# Mutations in an antibody Fv directed at a clostridial DUF3006 family protein

The target was a DUF3006 family protein from Clostridia, possibly a single domain of it.

Target sequence: MKIVVGEVMENVIVCESDRETLRLPRELFPRRVFPGDAADYEDGKVTMWDEEQQVEEEQVAMLFKMLM

Starting Fv, numbered sequentially along each chain: VH: EVKLVESGGGLVKPGGSLKLSCAASGFPIAISWMSWVRQTADKRLEWVASIKLGGYQYYSGSVKGRFTISRDIARNILYLQMSSLRSEDTAMYYCARENSKTKSLDHWGQGTLVTVSS VL: DVVVTQTPLSLPVSLGDQASISCRSSEVFLEGNEDIFLEWYLQKPGQSPKLLIYKASNRFPGVPDRFSGSGSGTDFTLKISRVEAEDLGVYYCFDSTHLPFKFGGGTKLEIK

The predicted pose of the binder on its target:
């Protein structure tokens, strides 16, 4: 599922999904991770979105907003 | 060609406010990580604030709660709203772009001088 | 907050000398397969800073091969194999791995 990084703490990353707030172990994330970063969370594994994925997703969301 | 041009600097009293602009050309700021970096008279560089492509904002501890980074995507302009200014905010303020491949500040503007003095 | 310390603060050289500048961080830049986001910038007199080295050891396009970056953990080095007049100015390292981002205090490369 899609998550967005909220708060980066020493041992915990607080993330937001479309339904809930998640508190995930810091070690699931790369060292260079910042609030606002998007990722996929599946079966206990975090996979960070690259900039290309982030741009495409925002462009699609913006288009849907305009059409609605 | 990438170009960044800062403006809006000047002389202001302590406690005052000032809004800096950075006009960007040759790339869209909407998809770029943009930063403000300042340089004091002793030549020290200090990162001030950044805004990432998704609009998330980051601040140094020295300016958090007093400064606001923002942008006008349609006009391709980055802003820094400064409030509650202090003498230690006196510096040359640079606008800089992060290169998406290297994750480093590959283009800097010429800077705009902010002087906070009684 | 991370503390980034550069040494020396002033580095007097003769043209053609080898120069070496150290950058030390209070936070460890480890490890495994991840990139190290430490950068080097040069500010020549009257100019804005310019990128030299990204990700600790990669020369930015157009940077002469006499510049090299190395290091890991907490300790990083910029070397200039043969100093030229155009290399004079102030060098800064920059930690872009850890928020809040921090510059080193700068190293002035100057003629002795």
């Amino acid at each position: 599922m899609k998550i967005v990084v909220g708060e980066v703490m020493e041992n915990v990353i607080v993330c937001e999904s479309d339904r809930e707030t998640l508190r995930l172990p810091r070690e699931l994330f790369p060292r260079r991770v910042f609030p606002g970063d998007a990722a996929d969370y599946e079966d206990g594994k975090v996979t960070m979105w690259d900039e290309e994925q982030q741009v495409e997703e925002e462009q699609v969301a913006m288009l849907f907003k305009m059409l609605m | 060609e990438v170009k960044l041009v800062e403006s809006g600097g000047g002389l202001v009293k302590p406690g005052g406010s000032l809004k800096l602009s950075c006009a960007a050309s040759g790339f869209p700021i909407a998809i770029s990580w943009m930063s403000w970096v300042r340089q004091t008279a002793d030549k020290r560089l200090e990162w001030v604030a950044s805004i990432k492509l998704g609009g998330y904002q980051y601040y140094s501890g020295s300016v958090k709660g007093r400064f606001t980074i923002s942008r006008d995507i349609a006009r391709n302009i980055l802003y820094l709203q400064m409030s509650s200014l202090r003498s230690e905010d006196t510096a040359m303020y640079y606008c800089a772009r992060e290169n998406s491949k290297t994750k480093s500040l590959d283009h800097w503007g010429q800077g705009t001088l902010v002087t906070v003095s009684s | 907050d991370v503390v980034v310390t550069q040494t020396p603060l002033s580095l007097p050289v003769s043209l053609g000398d080898q120069a070496s500048i150290s950058c030390r961080s209070s936070e460890v830049f480890l490890e495994g397969n991840e990139d190290i986001f430490l950068e080097w910038y040069l500010q020549k007199p009257g100019q804005s800073p310019k990128l030299l080295i990204y990700k600790a050891s990669n020369r930015f396009p157009g940077v002469p091969d006499r510049f090299s970056g190395s290091g890991s953990g907490t300790d990083f080095t910029l070397k200039i194999s043969r100093v030229e007049a155009e290399d004079l100015g102030v060098y800064y390292c920059f930690d872009s791995t850890h928020l809040p981002f921090k510059f080193g205090g700068g190293t002035k490369l100057e003629i002795k």

All structures and binding effects described here were computed, and none is an experimental finding.

## CDR-H2 and the light-chain loops

Bearing VH Y58W, the binder was predicted to bind about as strongly as the starting design, which remained the working design. In CDR-H2, Y58 had packed against target F34 and P35 and hydrogen-bonded to the P35 backbone. Tryptophan kept only the packing, but VH K52 shifted its hydrogen bond from target G36 to P35, perhaps compensating.

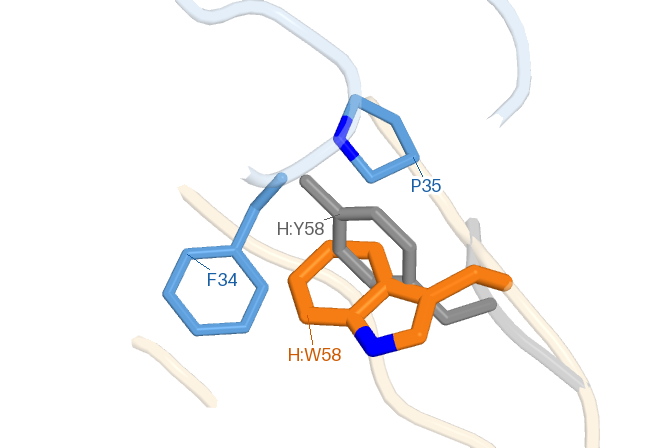
VH Y58W near target F34 and P35, the old binder laid onto the new pose, with the old side chain gray, the new orange and the target blue. Here and below, any dashes link polar atoms that lie close in one sampled model; the text goes by what most predictions agree on, which may be fewer bonds.

With VH K52Y and Y58N and VL T97L and L99Y, the predicted interaction suffered, and the mutant was discarded. It had no reliable pose, but removing K52 necessarily sacrificed a salt bridge to target D37, one possible cause among several.

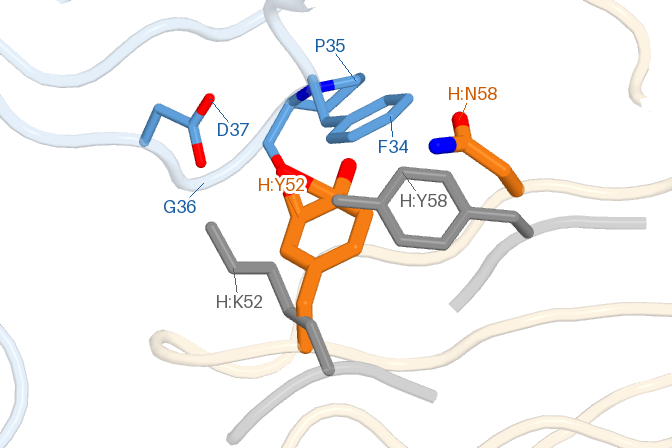
VH K52Y and Y58N with target F34, P35, G36 and D37.

When VL F37W was assessed, the mutant outperformed the working design in prediction and replaced it. Both rings at this CDR-L1 position packed against target R32. The broader, electron-rich indole may have offered the arginine a better surface.

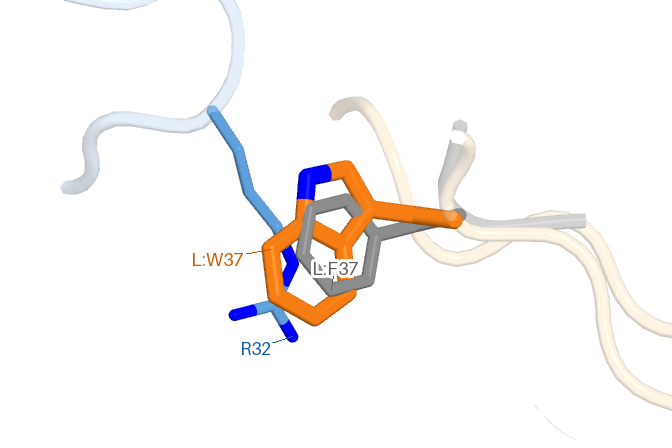
VL F37W beside target R32.

Carrying VL H98Y, the binder was expected to bind more strongly, and the mutation was retained. Histidine and tyrosine each lay against target R31 from CDR-L3. As the partner was unchanged, the gain plausibly came from a larger ring better suited to a cationic side chain.

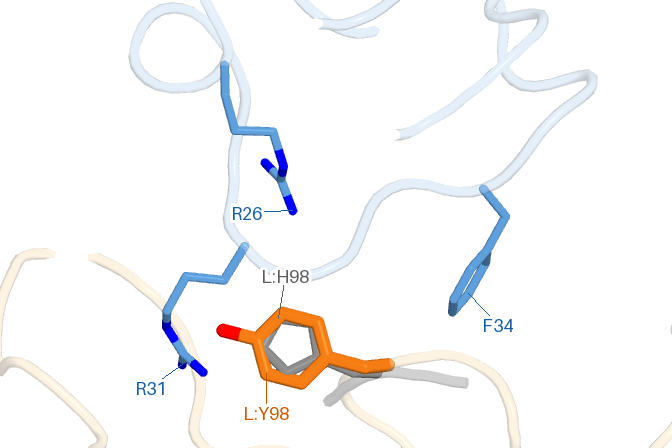
VL H98Y with target R26, R31 and F34.

## Around the target loop from P30 to P35

With VH Y58I, the modelled interaction weakened, so tyrosine stayed. Isoleucine still touched target P35 but lost the backbone hydrogen bond and the packing on F34. VH K52 again bonded to P35, and VH Y56 reached target V4, yet these apparently could not replace an aromatic ring.

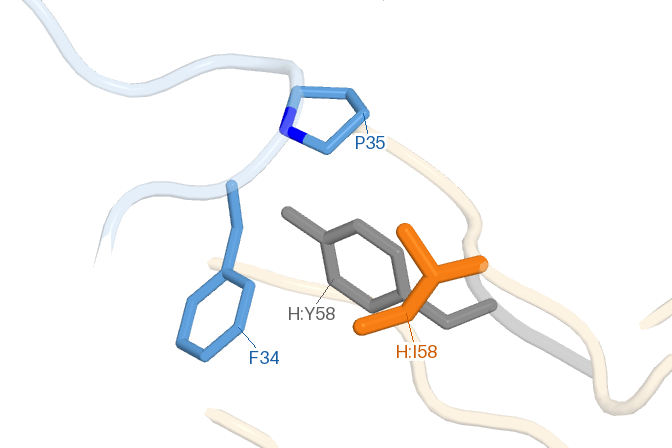
VH Y58I beside target F34 and P35.

The mutant combining VH Y58K with VL E34A, Y98R and L99A fell far below the working design in prediction and was dropped. No dependable pose emerged. VL E34 had packed on target P30 and R31 and hydrogen-bonded to the R31 backbone, which an alanine side chain cannot do. The new arginine may also have repelled R31, although no mutation was isolated.

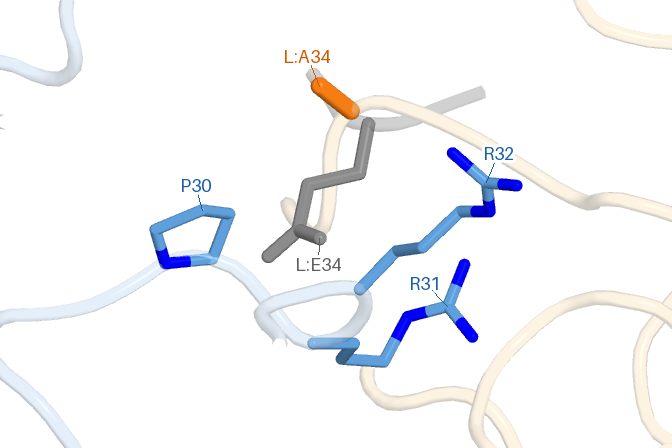
VL E34A with target P30, R31 and R32, the mutant laid onto the earlier design's pose.

Bearing VH Y58H and VL F29R, T97N and L99N, the binder was predicted to bind far less strongly and was not kept. Its placement was uncertain. VH Y58 and VL L99 had flanked target F34, while VL F29 and T97 had rested against target R31. More polar or cationic replacements probably suited these surfaces poorly as a group.

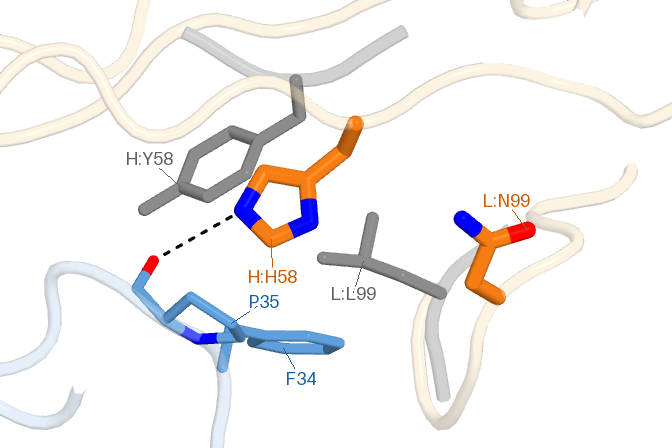
VH Y58H and VL L99N with target F34 and P35.

With VH K52N and VL F29Y, T97E and F101I, the computed interaction suffered greatly, leaving the working design unchanged. No convincing complex was obtained. The set removed both the charge paired with target D37 and a ring packed on target F34, though their shares in the loss could not be separated.

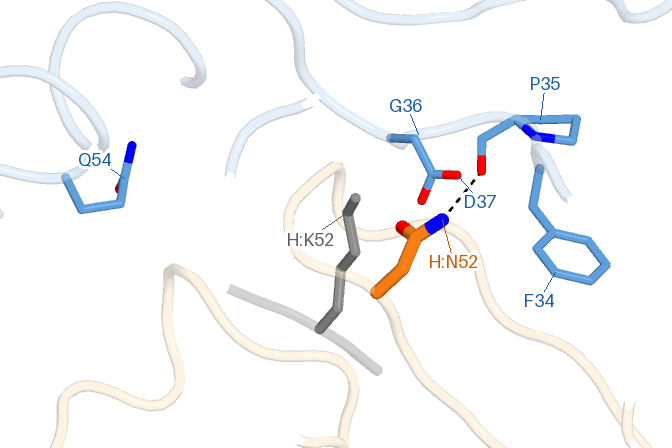
VH K52N with target F34, P35, G36, D37 and Q54.

Assessed together, VH I31W and VL F29Y, E34H and L99M greatly underperformed the working design in prediction and were set aside. Again the pose was unresolved. Tryptophan may have crowded the site where VH I31 met target V55, or histidine may have disrupted the contacts of VL E34 with target P30 and R31.

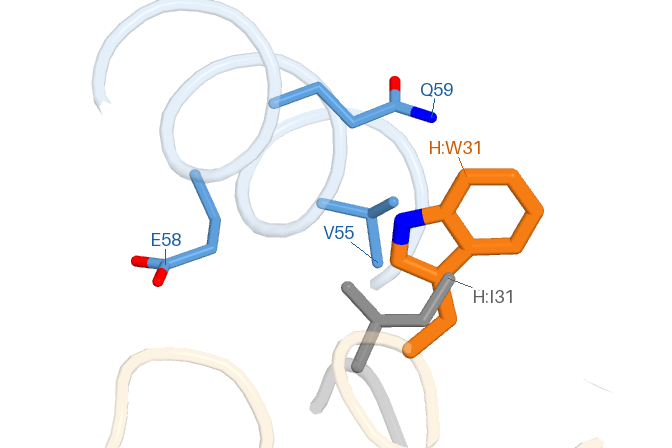
VH I31W with target V55, E58 and Q59.

## The helical face and neighbouring contacts

Bearing VH K103V, the binder had essentially unchanged predicted strength, and lysine was kept. In CDR-H3, a salt bridge to target E51 gave way to packing on that residue, while VH I31 reached target Q59 and VH K101 reached target E52. The bridge therefore seemed replaceable.

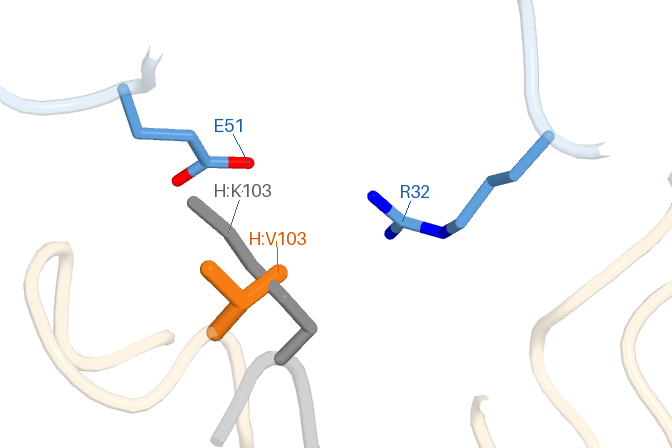
VH K103V with target R32 and E51.

With VH G54I, the predicted interaction suffered, and glycine remained. This CDR-H2 position only grazed the target, at E58 before and G36 afterwards. However, VH A30, I31 and L53 lost their packing on target M62, V55 and Q54, respectively. The branched side chain may have altered the loop and loosened its fit against the helix.

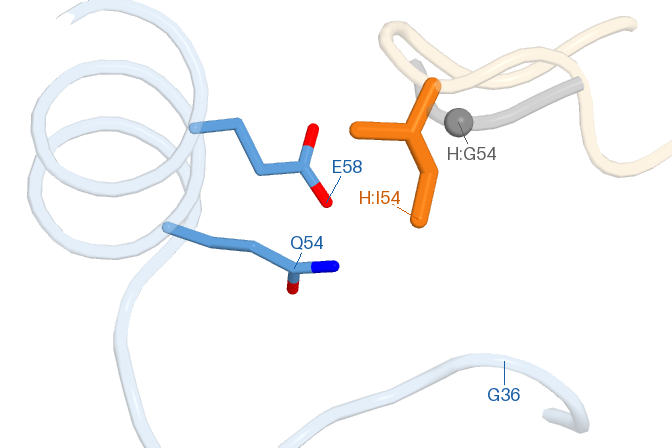
VH G54I with target G36, Q54 and E58.

The VL F101Y mutant fared far worse than the working design in prediction and was rejected. In CDR-L3, tyrosine preserved the packing of phenylalanine on target F34 and added a hydrogen bond to target R32. The contacts did not explain the loss, though burying a hydroxyl might have been costly.

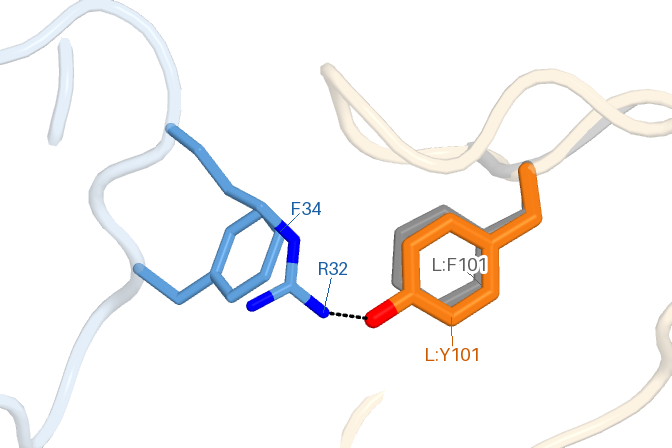
VL F101Y with target R32 and F34.

Carrying VH A30R, the binder was expected to bind about as strongly as before, and alanine stayed. Arginine maintained the CDR-H1 contact with target M62 and added a salt bridge to target E58. Desolvating and ordering a long charged side chain may have cancelled the benefit.

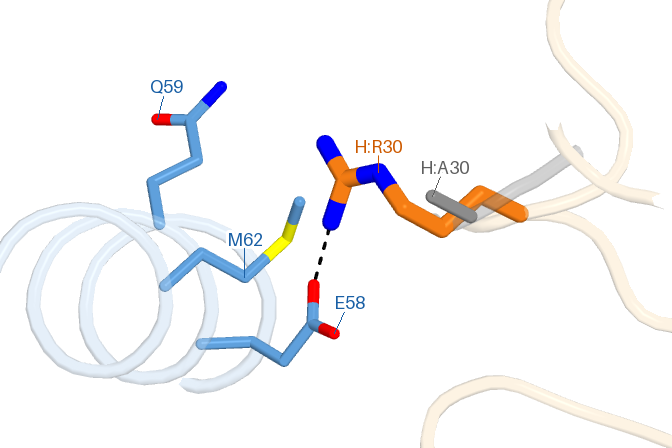
VH A30R with target E58, Q59 and M62.

With VH I31L, K52R and L53F and VL F29Y, the predicted interaction benefited, and this mutant became the working design. VH L31 extended the packing from target V55 to E58 and Q59, while VH F53 added target E51 to the contacts with Q54 and V55. VH R52 preserved the salt bridge to target D37 but no longer packed on G36, and VL Y29 still lay against target R31.

Fuller coverage of the helix was a plausible explanation, although no single mutation could be credited. VL F29Y had also appeared in two poorly performing combinations, so it was at least tolerable in a suitable setting.

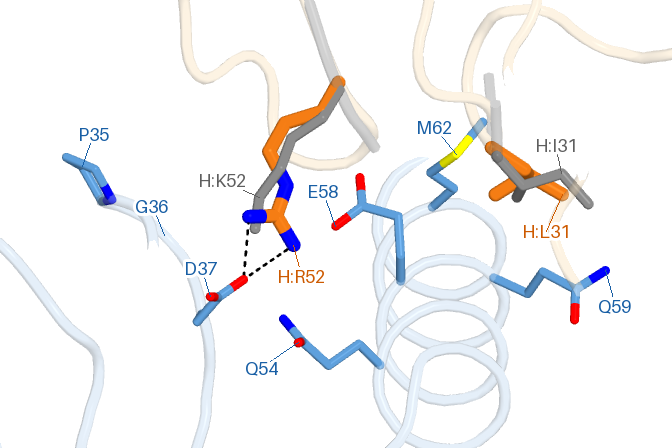
VH K52R and I31L with target P35, G36, D37, Q54, E58, Q59 and M62.

## CDR-H3, CDR-H2 and CDR-L3

When VH N99D was assessed, the mutant performed like the working design in prediction and was not adopted. Neither residue at this CDR-H3 position made lasting contact with the target, which probably explained why the added charge mattered little.

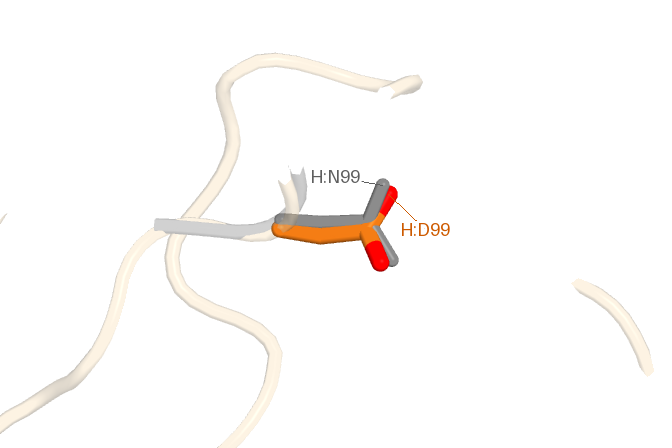
VH N99D, with no target residue near enough to be drawn.

Bearing VH Y58W, the current working design was predicted to bind less strongly, so tyrosine was retained. As before, tryptophan packed on target F34 and P35 without the backbone hydrogen bond, and VH position 52, now arginine, bonded to P35 instead. These similar contacts did not reveal why a formerly neutral mutation had become harmful, but its effect apparently depended on the intervening changes.

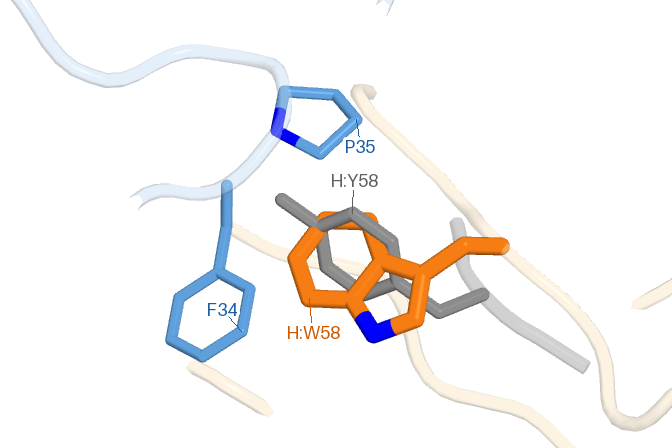
VH Y58W beside target F34 and P35.

With VL S96N, the modelled interaction was largely unaffected, and serine was kept. This CDR-L3 residue hydrogen-bonded to target R32 through its own backbone, so the bond could survive a change of side chain. New packing of VH K103 on R32 brought no evident advantage.

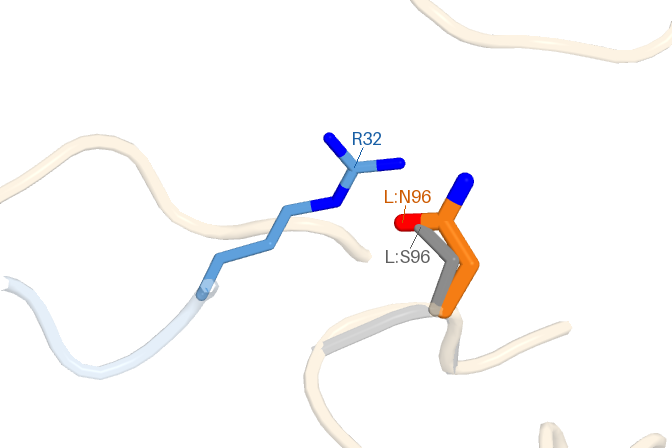
VL S96N beside target R32.

## What the target wants from a binder

The best design carried VH I31L, K52R and L53F with VL F29Y, F37W and H98Y. It had a confidently modelled interface and was predicted to bind far better than the starting Fv.

Final sequence: VH: EVKLVESGGGLVKPGGSLKLSCAASGFPIALSWMSWVRQTADKRLEWVASIRFGGYQYYSGSVKGRFTISRDIARNILYLQMSSLRSEDTAMYYCARENSKTKSLDHWGQGTLVTVSS VL: DVVVTQTPLSLPVSLGDQASISCRSSEVYLEGNEDIWLEWYLQKPGQSPKLLIYKASNRFPGVPDRFSGSGSGTDFTLKISRVEAEDLGVYYCFDSTYLPFKFGGGTKLEIK

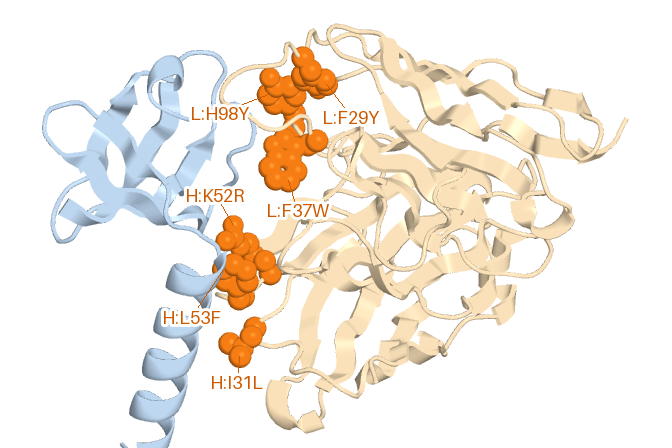
The final complex, with the target pale blue, the binder pale orange and side chains differing from the start as orange spheres.

The predictions favored large aromatic side chains against the target's loop arginines, most clearly VL W37 at R32 and VL Y98 at R31. VL Y29, T97 and E34 also met R31, while VH E98 formed a salt bridge with R32. Target F34 was surrounded by hydrophobic groups from VH W33 and Y58 and VL L99 and F101. Of the residues tried at VH 58, only tyrosine was seen to combine this packing with a hydrogen bond to the target P35 backbone.

Elsewhere, the favored design kept a positive charge at VH 52 opposite target D37 and laid hydrophobic residues at VH 31 and 53 along the helix around target V55, although these positions were changed only in combinations. Salt bridges to target E51 and E58 appeared optional. The predictions argued against a hydroxyl at VL 101, a bulky replacement for VH G54, the loss of the aromatic ring at VH 58, and stripping several contacts from the R31 to D37 segment at once.